# Designing a minibinder for arsenite methyltransferase

The target is a bacterial arsenite methyltransferase.

Target sequence: MRKEKRPYVCPTELAGSLDNILRKAVHNPRKILEPYIRKNMTVLDLGCGPGYFTTELARLVGAEGRIIGVDLQQGMLEKTIRKIRGTYLEQRVKIHKCQEDKIGVPEKVDFVLLFWMIHEVPDQQRLFRELKSILNPDGRIWIIEPKIHVRKRSFNNMITLCELSGFEIIDRPKVCLSRTVLLSIRNK

Starting binder sequence: MEEQIMKIFEYGLKEGDTDEAFGFKMVSMSLLKKFKEEGDKKLLKQFKKYLDALEEVVKEDEE

In silico complex, binder last:
């Protein structure tokens, strides 16, 4: 009987599910992160969602490292918590709910991962200013944006804003279906 | 839609993303088959829009 109705489901939610399924087919967190994440790092996973990268970050940084998982949505943070709680990784991960206009992390970090989230940030200049204030001097920021949603011009405009904010480009690592840039604080 | 999936797959191979291209192809073909068998017009339409968007990525890189 095809007339039975489920509770109303938002079309955007369904599109997000398809994106999630296809992402998992093309994005291997270990393959992506392993070349860049070192033991003992404090890593900010900004826009961590349901923790897809968070768990691998926690594995890579080791027992003396730390992950700060940050998201605007409490429901996403709860999914991340459920993945970590009761595992050997639990002590390595802190969860932090941010505000729309403020990250609010009170500690310095060695690495910031922004995976497919920065195009949703309304004030990127403020974001980069706050990130600079919490990044250790030798720290790195890795911005990864989806080609499907972020055109070359928009990505390049964001990079220009990063450079104006005092960052410099170190590298453009390859991630499937993504535009990426690896940044450090400019020392000159 | 199968033709779109193959075009995007070939793009992935051309970019050197061999493992990712095969993963995309396998999952995409499986989803297409499932949605067709279930007759879910809404999911097929959403999947088509997603494939259209990916084709635009291929076209952008060819420019």
């Amino acid at each position: 009987m095809r007339k039975e109705k489920r509770p109303y489901v938002c079309p955007t939610e369904l599109a997000g599910s398809l994106d999630n399924i296809l992402r998992k087919a093309v994005h291997n967190p270990r393959k992506i992160l392993e070349p860049y994440i070192r033991k003992n790092m404090t890593v900010l996973d900004l826009g961590c969602g349901p923790g897809y990268f968070t768990t691998e970050l926690a594995r890579l940084v080791g027992a003396e490292g730390r992950i700060i998982g940050v998201d605007l949505q409490q429901g996403m943070l709860e999914k991340t918590i459920r993945k970590i709680r009761g595992t050997y990784l639990e002590q390595r991960v802190k969860i932090h709910k941010c505000q729309e206009d403020k990250i609010g992390v009170p500690e310095k970090v060695d690495f910031v991962l922004l995976f497919w989230m920065i195009h949703e940030v309304p004030d990127q200049q403020r974001l980069f200013r706050e990130l600079k204030s919490i990044l250790n001097p030798d720290g790195r920021i890795w911005i990864i944006e989806p080609k499907i949603h972020v055109r070359k011009r928009s990505f390049n405009n964001m990079i220009t804003l990063c450079e104006l904010s005092g960052f410099e480009i170190i590298d453009r690592p390859k991630v499937c279906l993504s535009r990426t840039v690896l940044l450090s604080i400019r020392n000159k | 839609m199968e033709e779109q999936i193959m075009k995007i797959f070939e793009y992935g191979l051309k970019e050197g993303d061999t493992d990712e291209a095969f993963g995309f192809k396998m999952v995409s073909m499986s989803l297409l088959k499932k949605f067709k068998e279930e007759g879910d017009k809404k999911l097929l339409k959403q999947f088509k829009k997603y494939l259209d968007a990916l084709e635009e990525v291929v076209k952008e890189d060819e420019e």

All structures and binding changes described here come from computer prediction, not from measurement.

## E15T + L43K

Binder Glu15, in helix 1, makes a backbone hydrogen bond to target Lys174, while Leu43, in helix 3, grazes target Leu14. With both replaced, predicted affinity falls sharply, and the starting design stays.

The mutant cannot be placed reliably on the target. Threonine suits helices less well than glutamate, and lysine puts a charge near a hydrophobic side chain, so either could be responsible.

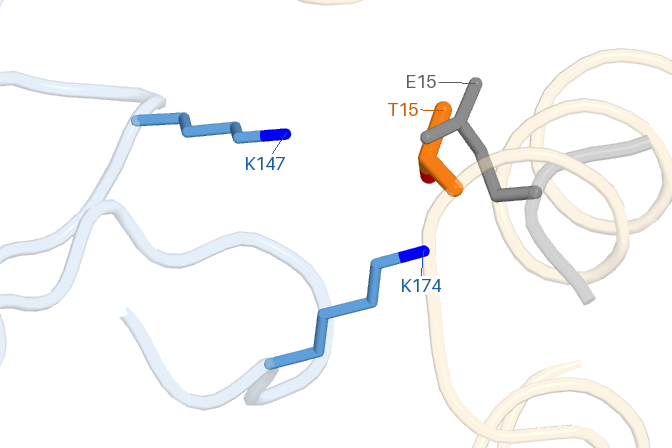
E15T with target Lys147 and Lys174, showing the old side chain in gray, the new one in orange and target residues in blue. In every panel, a dashed line is a polar contact in that particular model; some don't hold up in repeat predictions, and the text doesn't count them.

## G23S

Gly23, in the binder's helix 2, makes only slight contact with target Ala25. The serine mutant is expected to be a stronger binder and becomes the best design so far.

Ser23 hydrogen-bonds to the Ala25 backbone, and binder Phe24 now packs against target Val26. These gains apparently outweigh the loss of a hydrogen bond from binder Glu60 to the backbone of target Lys152.

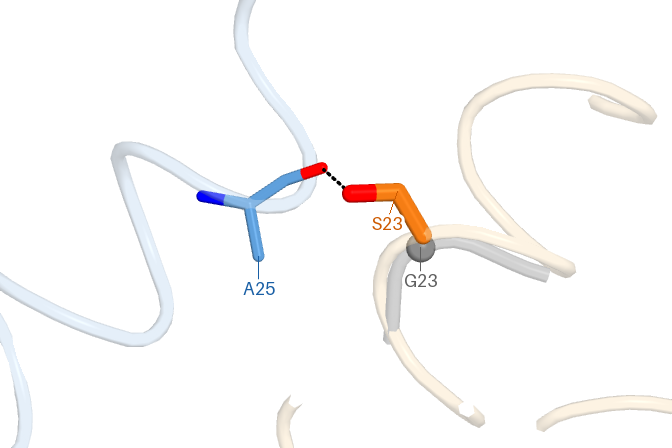
G23S beside target Ala25.

## D17F

Asp17 sits in a binder loop, resting against target Cys176. Predicted affinity rises with phenylalanine, and the mutation is carried forward.

The ring lies across target Lys174, Val175 and Cys176, probably covering this loop better than a short, charged side chain can. Binder Glu60 also regains its hydrogen bond to target Lys152 and packs against it.

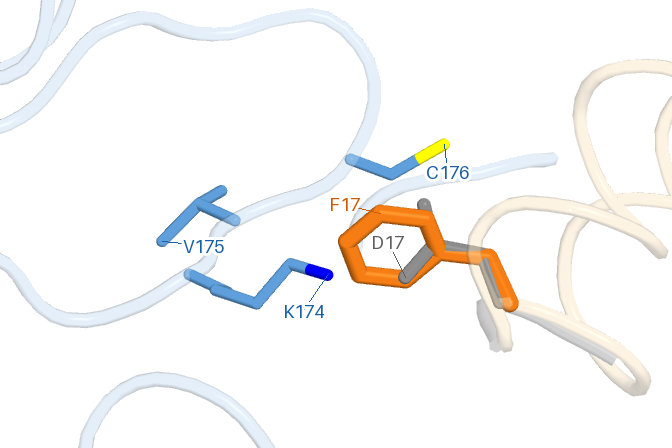
D17F with target Lys174, Val175 and Cys176.

## T18E

Binder Thr18, in helix 2, has no lasting contact with the target. Glutamate leaves predicted affinity about the same and is not kept. It finds no partner either, which likely explains the indifference.

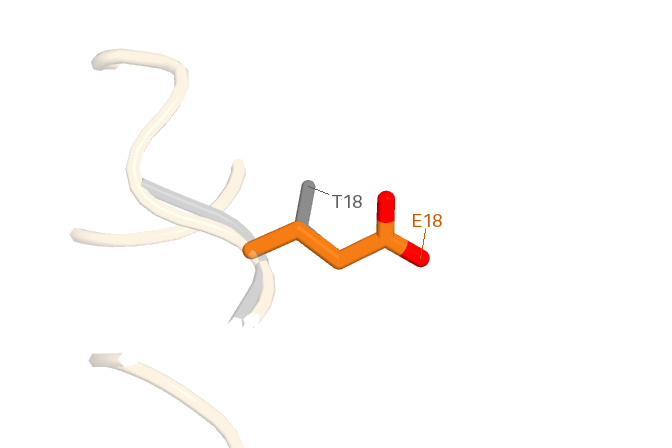
T18E, with no target residue close enough to draw.

## E56P + V57A

In binder helix 3, Glu56 has no regular target partner, while Val57 packs against target Lys147 and Ile148. The pair is expected to reduce affinity and is dropped.

Ala57 keeps Lys147 but loses Ile148, and Pro56 only brushes target Arg151. Lost packing or a proline-distorted helix could explain the decline, which comes despite a new salt bridge from binder Glu15 to target Lys174.

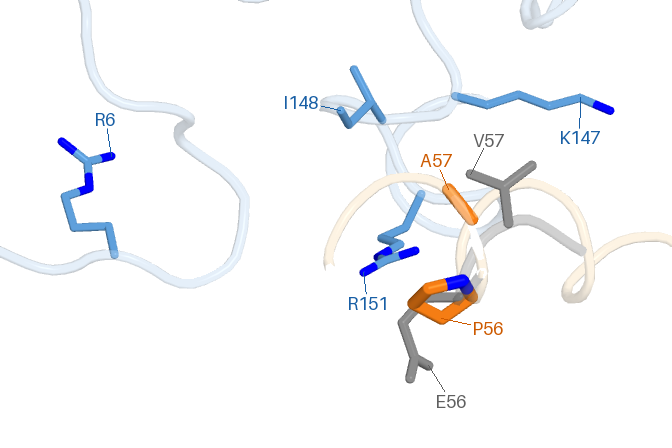
E56P + V57A with target Lys147, Ile148 and Arg151.

## S23D

Binder Ser23 hydrogen-bonds to the backbone of target Ala25. With aspartate here, the design is expected to be a weaker binder, so serine stays.

Asp23 merely packs against Ala25, and binder Tyr50 loses its hydrogen bond to target Asp19. Serine can donate a hydrogen bond whereas charged aspartate cannot, a plausible reason it outperforms both aspartate and glycine.

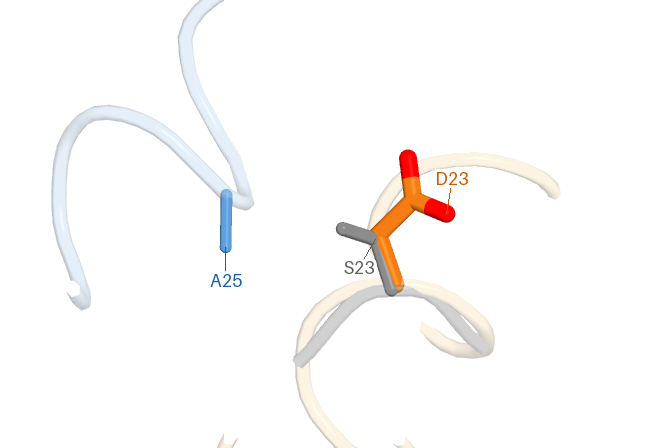
S23D beside target Ala25.

## Y50W + D61Y

Both positions lie in binder helix 3. Tyr50 hydrogen-bonds to target Asp19 and packs on Leu22 and Ile148, while Asp61 forms a salt bridge with target Lys147. Predicted affinity falls, and neither mutation is retained.

Trp50 keeps Asp19 and Leu22 but loses Ile148, and Tyr61 has no stable partner. Binder Ala53 and Glu60 also release target Ile148 and Lys152, respectively. The helix seems less well seated, though either mutation could be the cause.

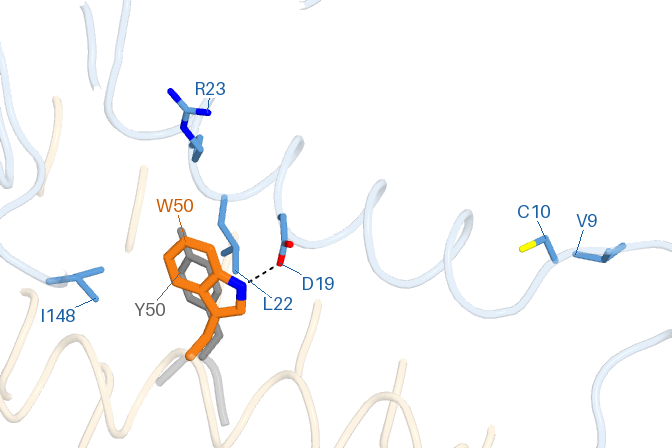
Y50W with target Asp19, Leu22 and Ile148.

## Q46K

Gln46, in binder helix 3, packs against target Pro11 and Leu14. Lysine is expected to make little difference to affinity, so glutamine remains.

Lys46 lightly touches target Ala15 and Leu18 instead, suggesting that the glutamine's particular contacts are dispensable.

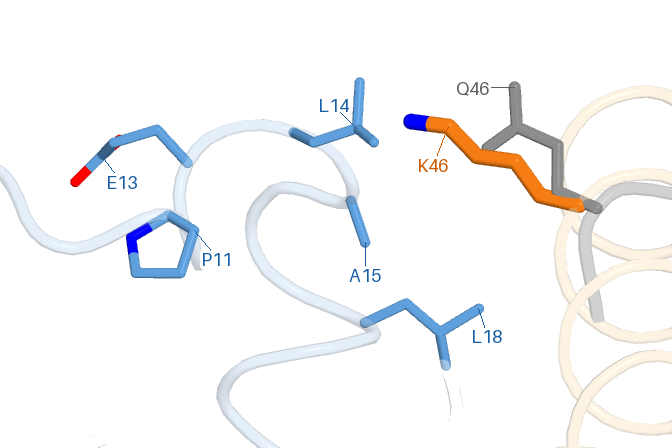
Q46K with target Pro11, Leu14, Ala15 and Leu18.

## Q46K + F47L

The same mutation is paired with one at neighboring binder Phe47, which packs on target Leu18. Again predicted affinity hardly moves, and the pair is set aside.

Lys46 behaves as before, and Leu47 skims target Leu18 and Leu22. Since Q46K alone is neutral, position 47 appears to tolerate a smaller hydrophobic side chain.

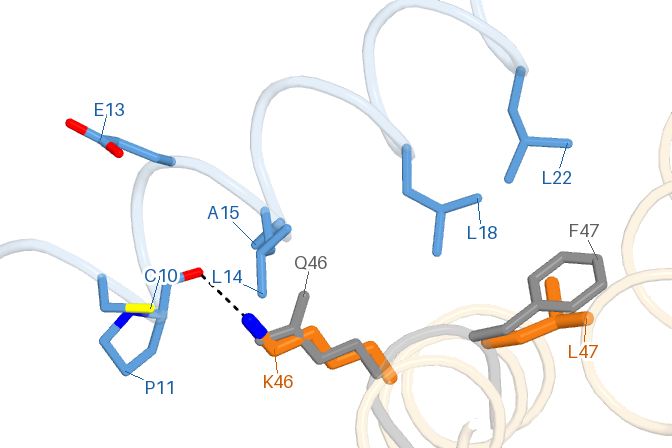
Q46K + F47L with target Leu14, Ala15, Leu18 and Leu22.

## E37A

Binder Glu37, in helix 2, makes no persistent target contact. The alanine mutant is expected to bind about equally well and is not adopted. Ala37 also stays clear of the target, so there is probably little to gain or lose.

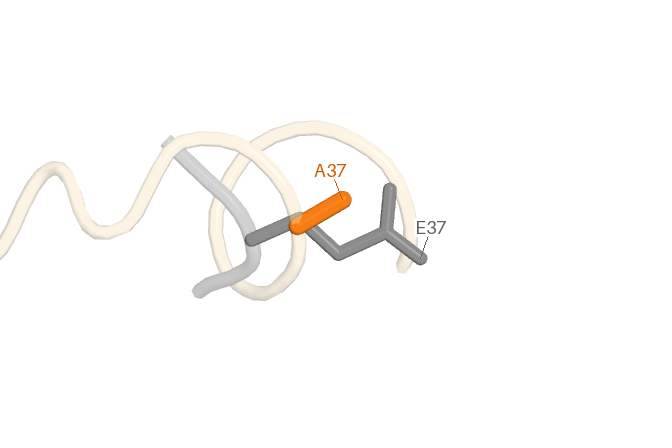
E37A, with no target residue near enough to show.

## D61W

This mutation replaces only binder Asp61, the salt-bridge partner of target Lys147. It is expected to reduce affinity greatly, and aspartate stays.

Trp61 scarcely reaches Lys147, and binder Glu60 loses its hold on target Lys152. That loss also accompanies the earlier Tyr61 mutant, suggesting that this positively charged patch favors a small acid over an aromatic ring.

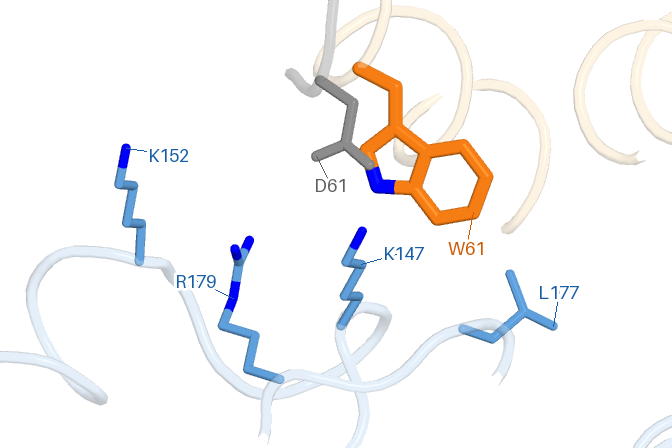
D61W with target Lys147, Lys152, Leu177 and Arg179.

## K42R + F47D

In binder helix 3, Lys42 has no consistent target contact, while Phe47 rests on target Leu18. The mutant is expected to be a much weaker binder and is discarded.

No dependable binding arrangement emerges. Aspartate would be costly to bury against leucine, which fits the tolerance of hydrophobic Leu47, but a role for K42R cannot be excluded.

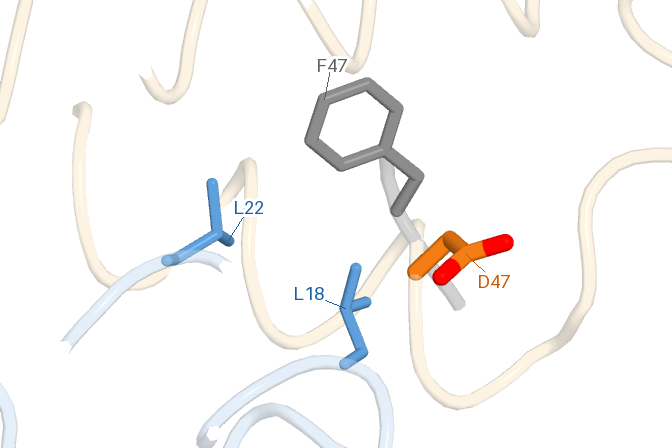
F47D with target Leu18 and Leu22, the mutant overlaid on the earlier design's pose.

## F17W + A53S

Binder Phe17 covers the target's Lys174–Cys176 loop, and Ala53, in helix 3, packs on target Ile148. Predicted affinity falls, so both existing residues stay.

Trp17 and Ser53 keep those partners, but binder Tyr11 and Glu15 lose hydrogen bonds to target Lys147 and Lys174, respectively. The larger ring may displace helix 1, or serine's hydroxyl may sit poorly against isoleucine.

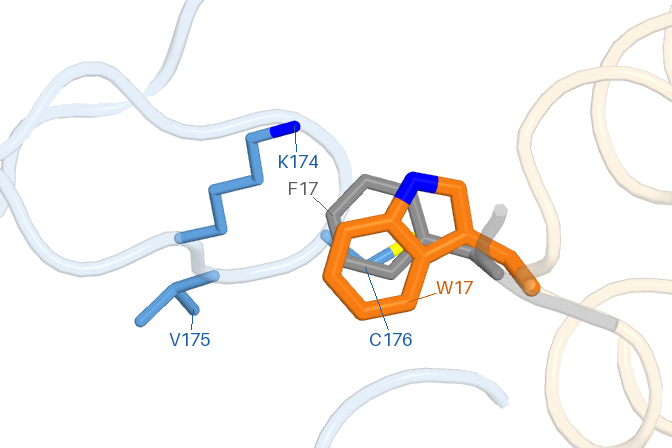
F17W with target Lys174, Val175 and Cys176.

## E56K + E60N

Binder Glu56 lacks a steady partner, whereas Glu60 forms a salt bridge with target Arg179 and both hydrogen-bonds to and packs against Lys152. Together the mutations are expected to reduce affinity, and they are left out.

Neither new residue engages the target. Losing Glu60's network is a likely cause, although Lys56 also adds positive charge near a basic surface.

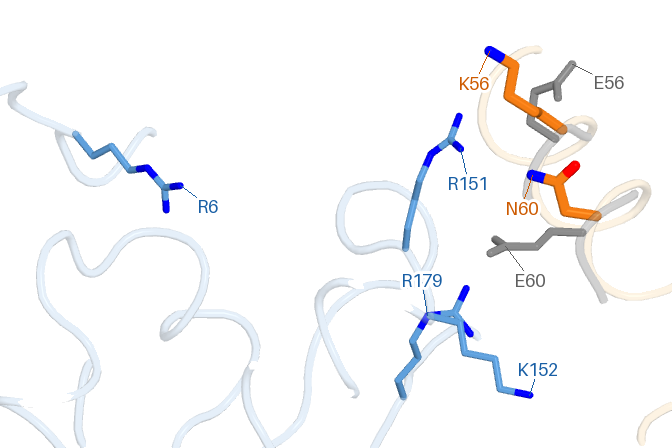
E56K + E60N with target Arg151, Lys152 and Arg179.

## I8V

Ile8, in binder helix 1, has no sustained target contact. Predicted affinity is essentially unchanged with valine, and isoleucine remains. Val8 makes no such contact either, and this conservative change probably leaves the fold intact.

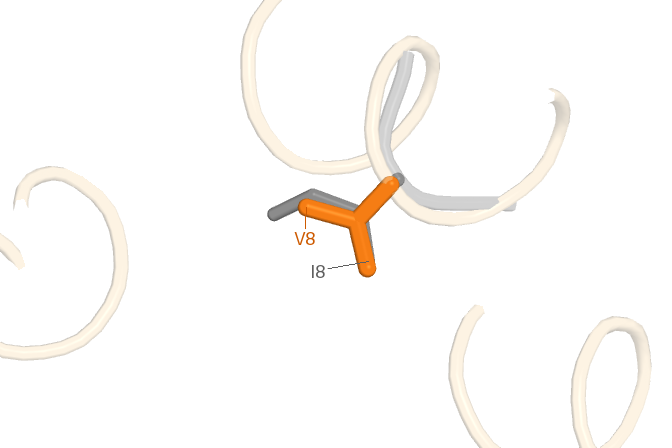
I8V, with no target residue within drawing range.

## G12I + Q46K

Gly12, in binder helix 1, has no stable target contact, while Gln46 packs on target Pro11 and Leu14. The combination is expected to enhance affinity and becomes the best design so far.

Ile12 packs against target Cys176 and Leu177, binder Tyr11 also reaches Leu177, and Lys46 rests on target Ala15. Because Q46K alone is neutral in the same background, G12I probably supplies the gain by filling space beside the hydrophobic loop residues.

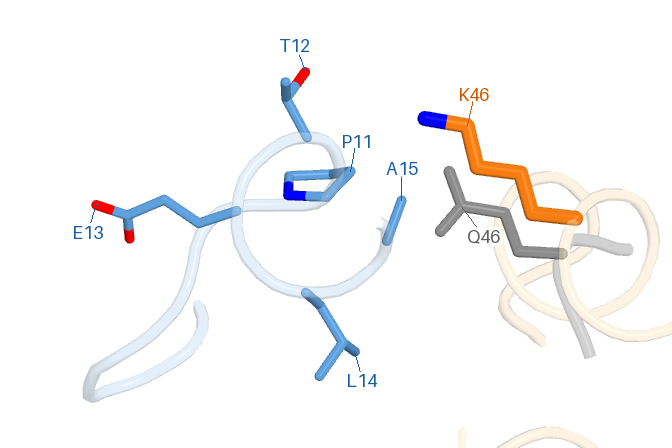
Q46K with target Pro11, Leu14 and Ala15.

## S28M + E56D

Ser28, in binder helix 2, just brushes target Leu22, and Glu56 has no regular partner. Predicted affinity rises, and both mutations are carried forward.

Met28 packs against Leu22, while Asp56 remains unengaged. Binder Leu31 shifts from target Leu22 to Ile21, Lys46 meets target Leu14, and Tyr50 gains a hydrogen bond to the target's Leu18 backbone. Binder Phe47 loses Leu22, and a salt bridge from binder Asp19 to target Lys31 disappears. Better hydrophobic packing is a plausible explanation, but neither mutation is tested alone.

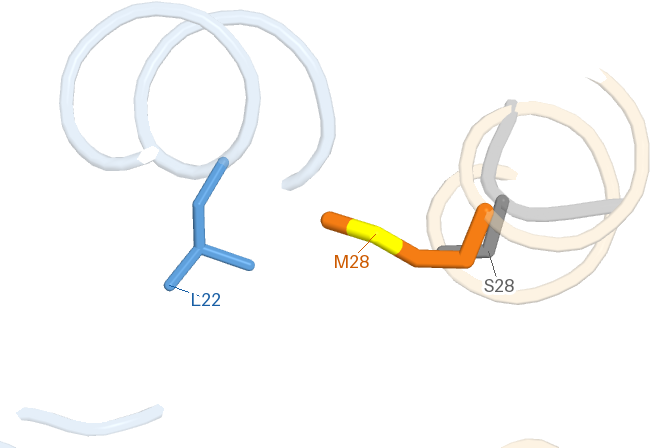
S28M beside target Leu22.

## The design as a whole

The overall best design carries G12I + D17F + G23S + S28M + Q46K + E56D. It has a confidently modelled interface and is expected to be a much stronger binder than the starting design.

Final binder sequence: MEEQIMKIFEYILKEGFTDEAFSFKMVMMSLLKKFKEEGDKKLLKKFKKYLDALEDVVKEDEE

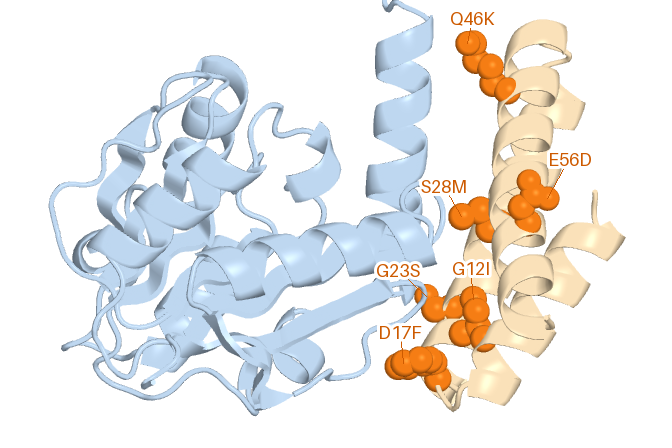
The final complex, with the target in pale blue, the binder in pale orange and side chains that differ from the start as orange spheres.

## What the target asks of a binder

The predictions favor hydrophobic cover in two places. Binder Ile12 and Phe17 lie against the target's Lys174–Leu177 loop, while Phe24, Val27, Met28, Leu31, Leu43 and Phe47 meet the helical surface from target Leu14 to Val26. Binder Tyr50 links that surface to target Ile148, where Ala53, Leu54 and Val57 also pack.

Polar groups are favored where they have partners: a small hydrogen-bond donor at binder position 23 for the target's Ala25 backbone, and acids at 60 and 61 for target Lys147, Lys152 and Arg179. Binder Tyr11, Glu20 and Tyr50 add polar links to target Lys147, Lys31 and Asp19, respectively.

The predictions argue most clearly against aspartate at binder position 23 and tryptophan at 61. Paired mutations also suggest avoiding charge at 43 or 47, tryptophan at 17 or 50, proline within helix 3, and loss of the acid at 60. The substitutions tried at 8, 18, 37 and 46 have little predicted effect on their own.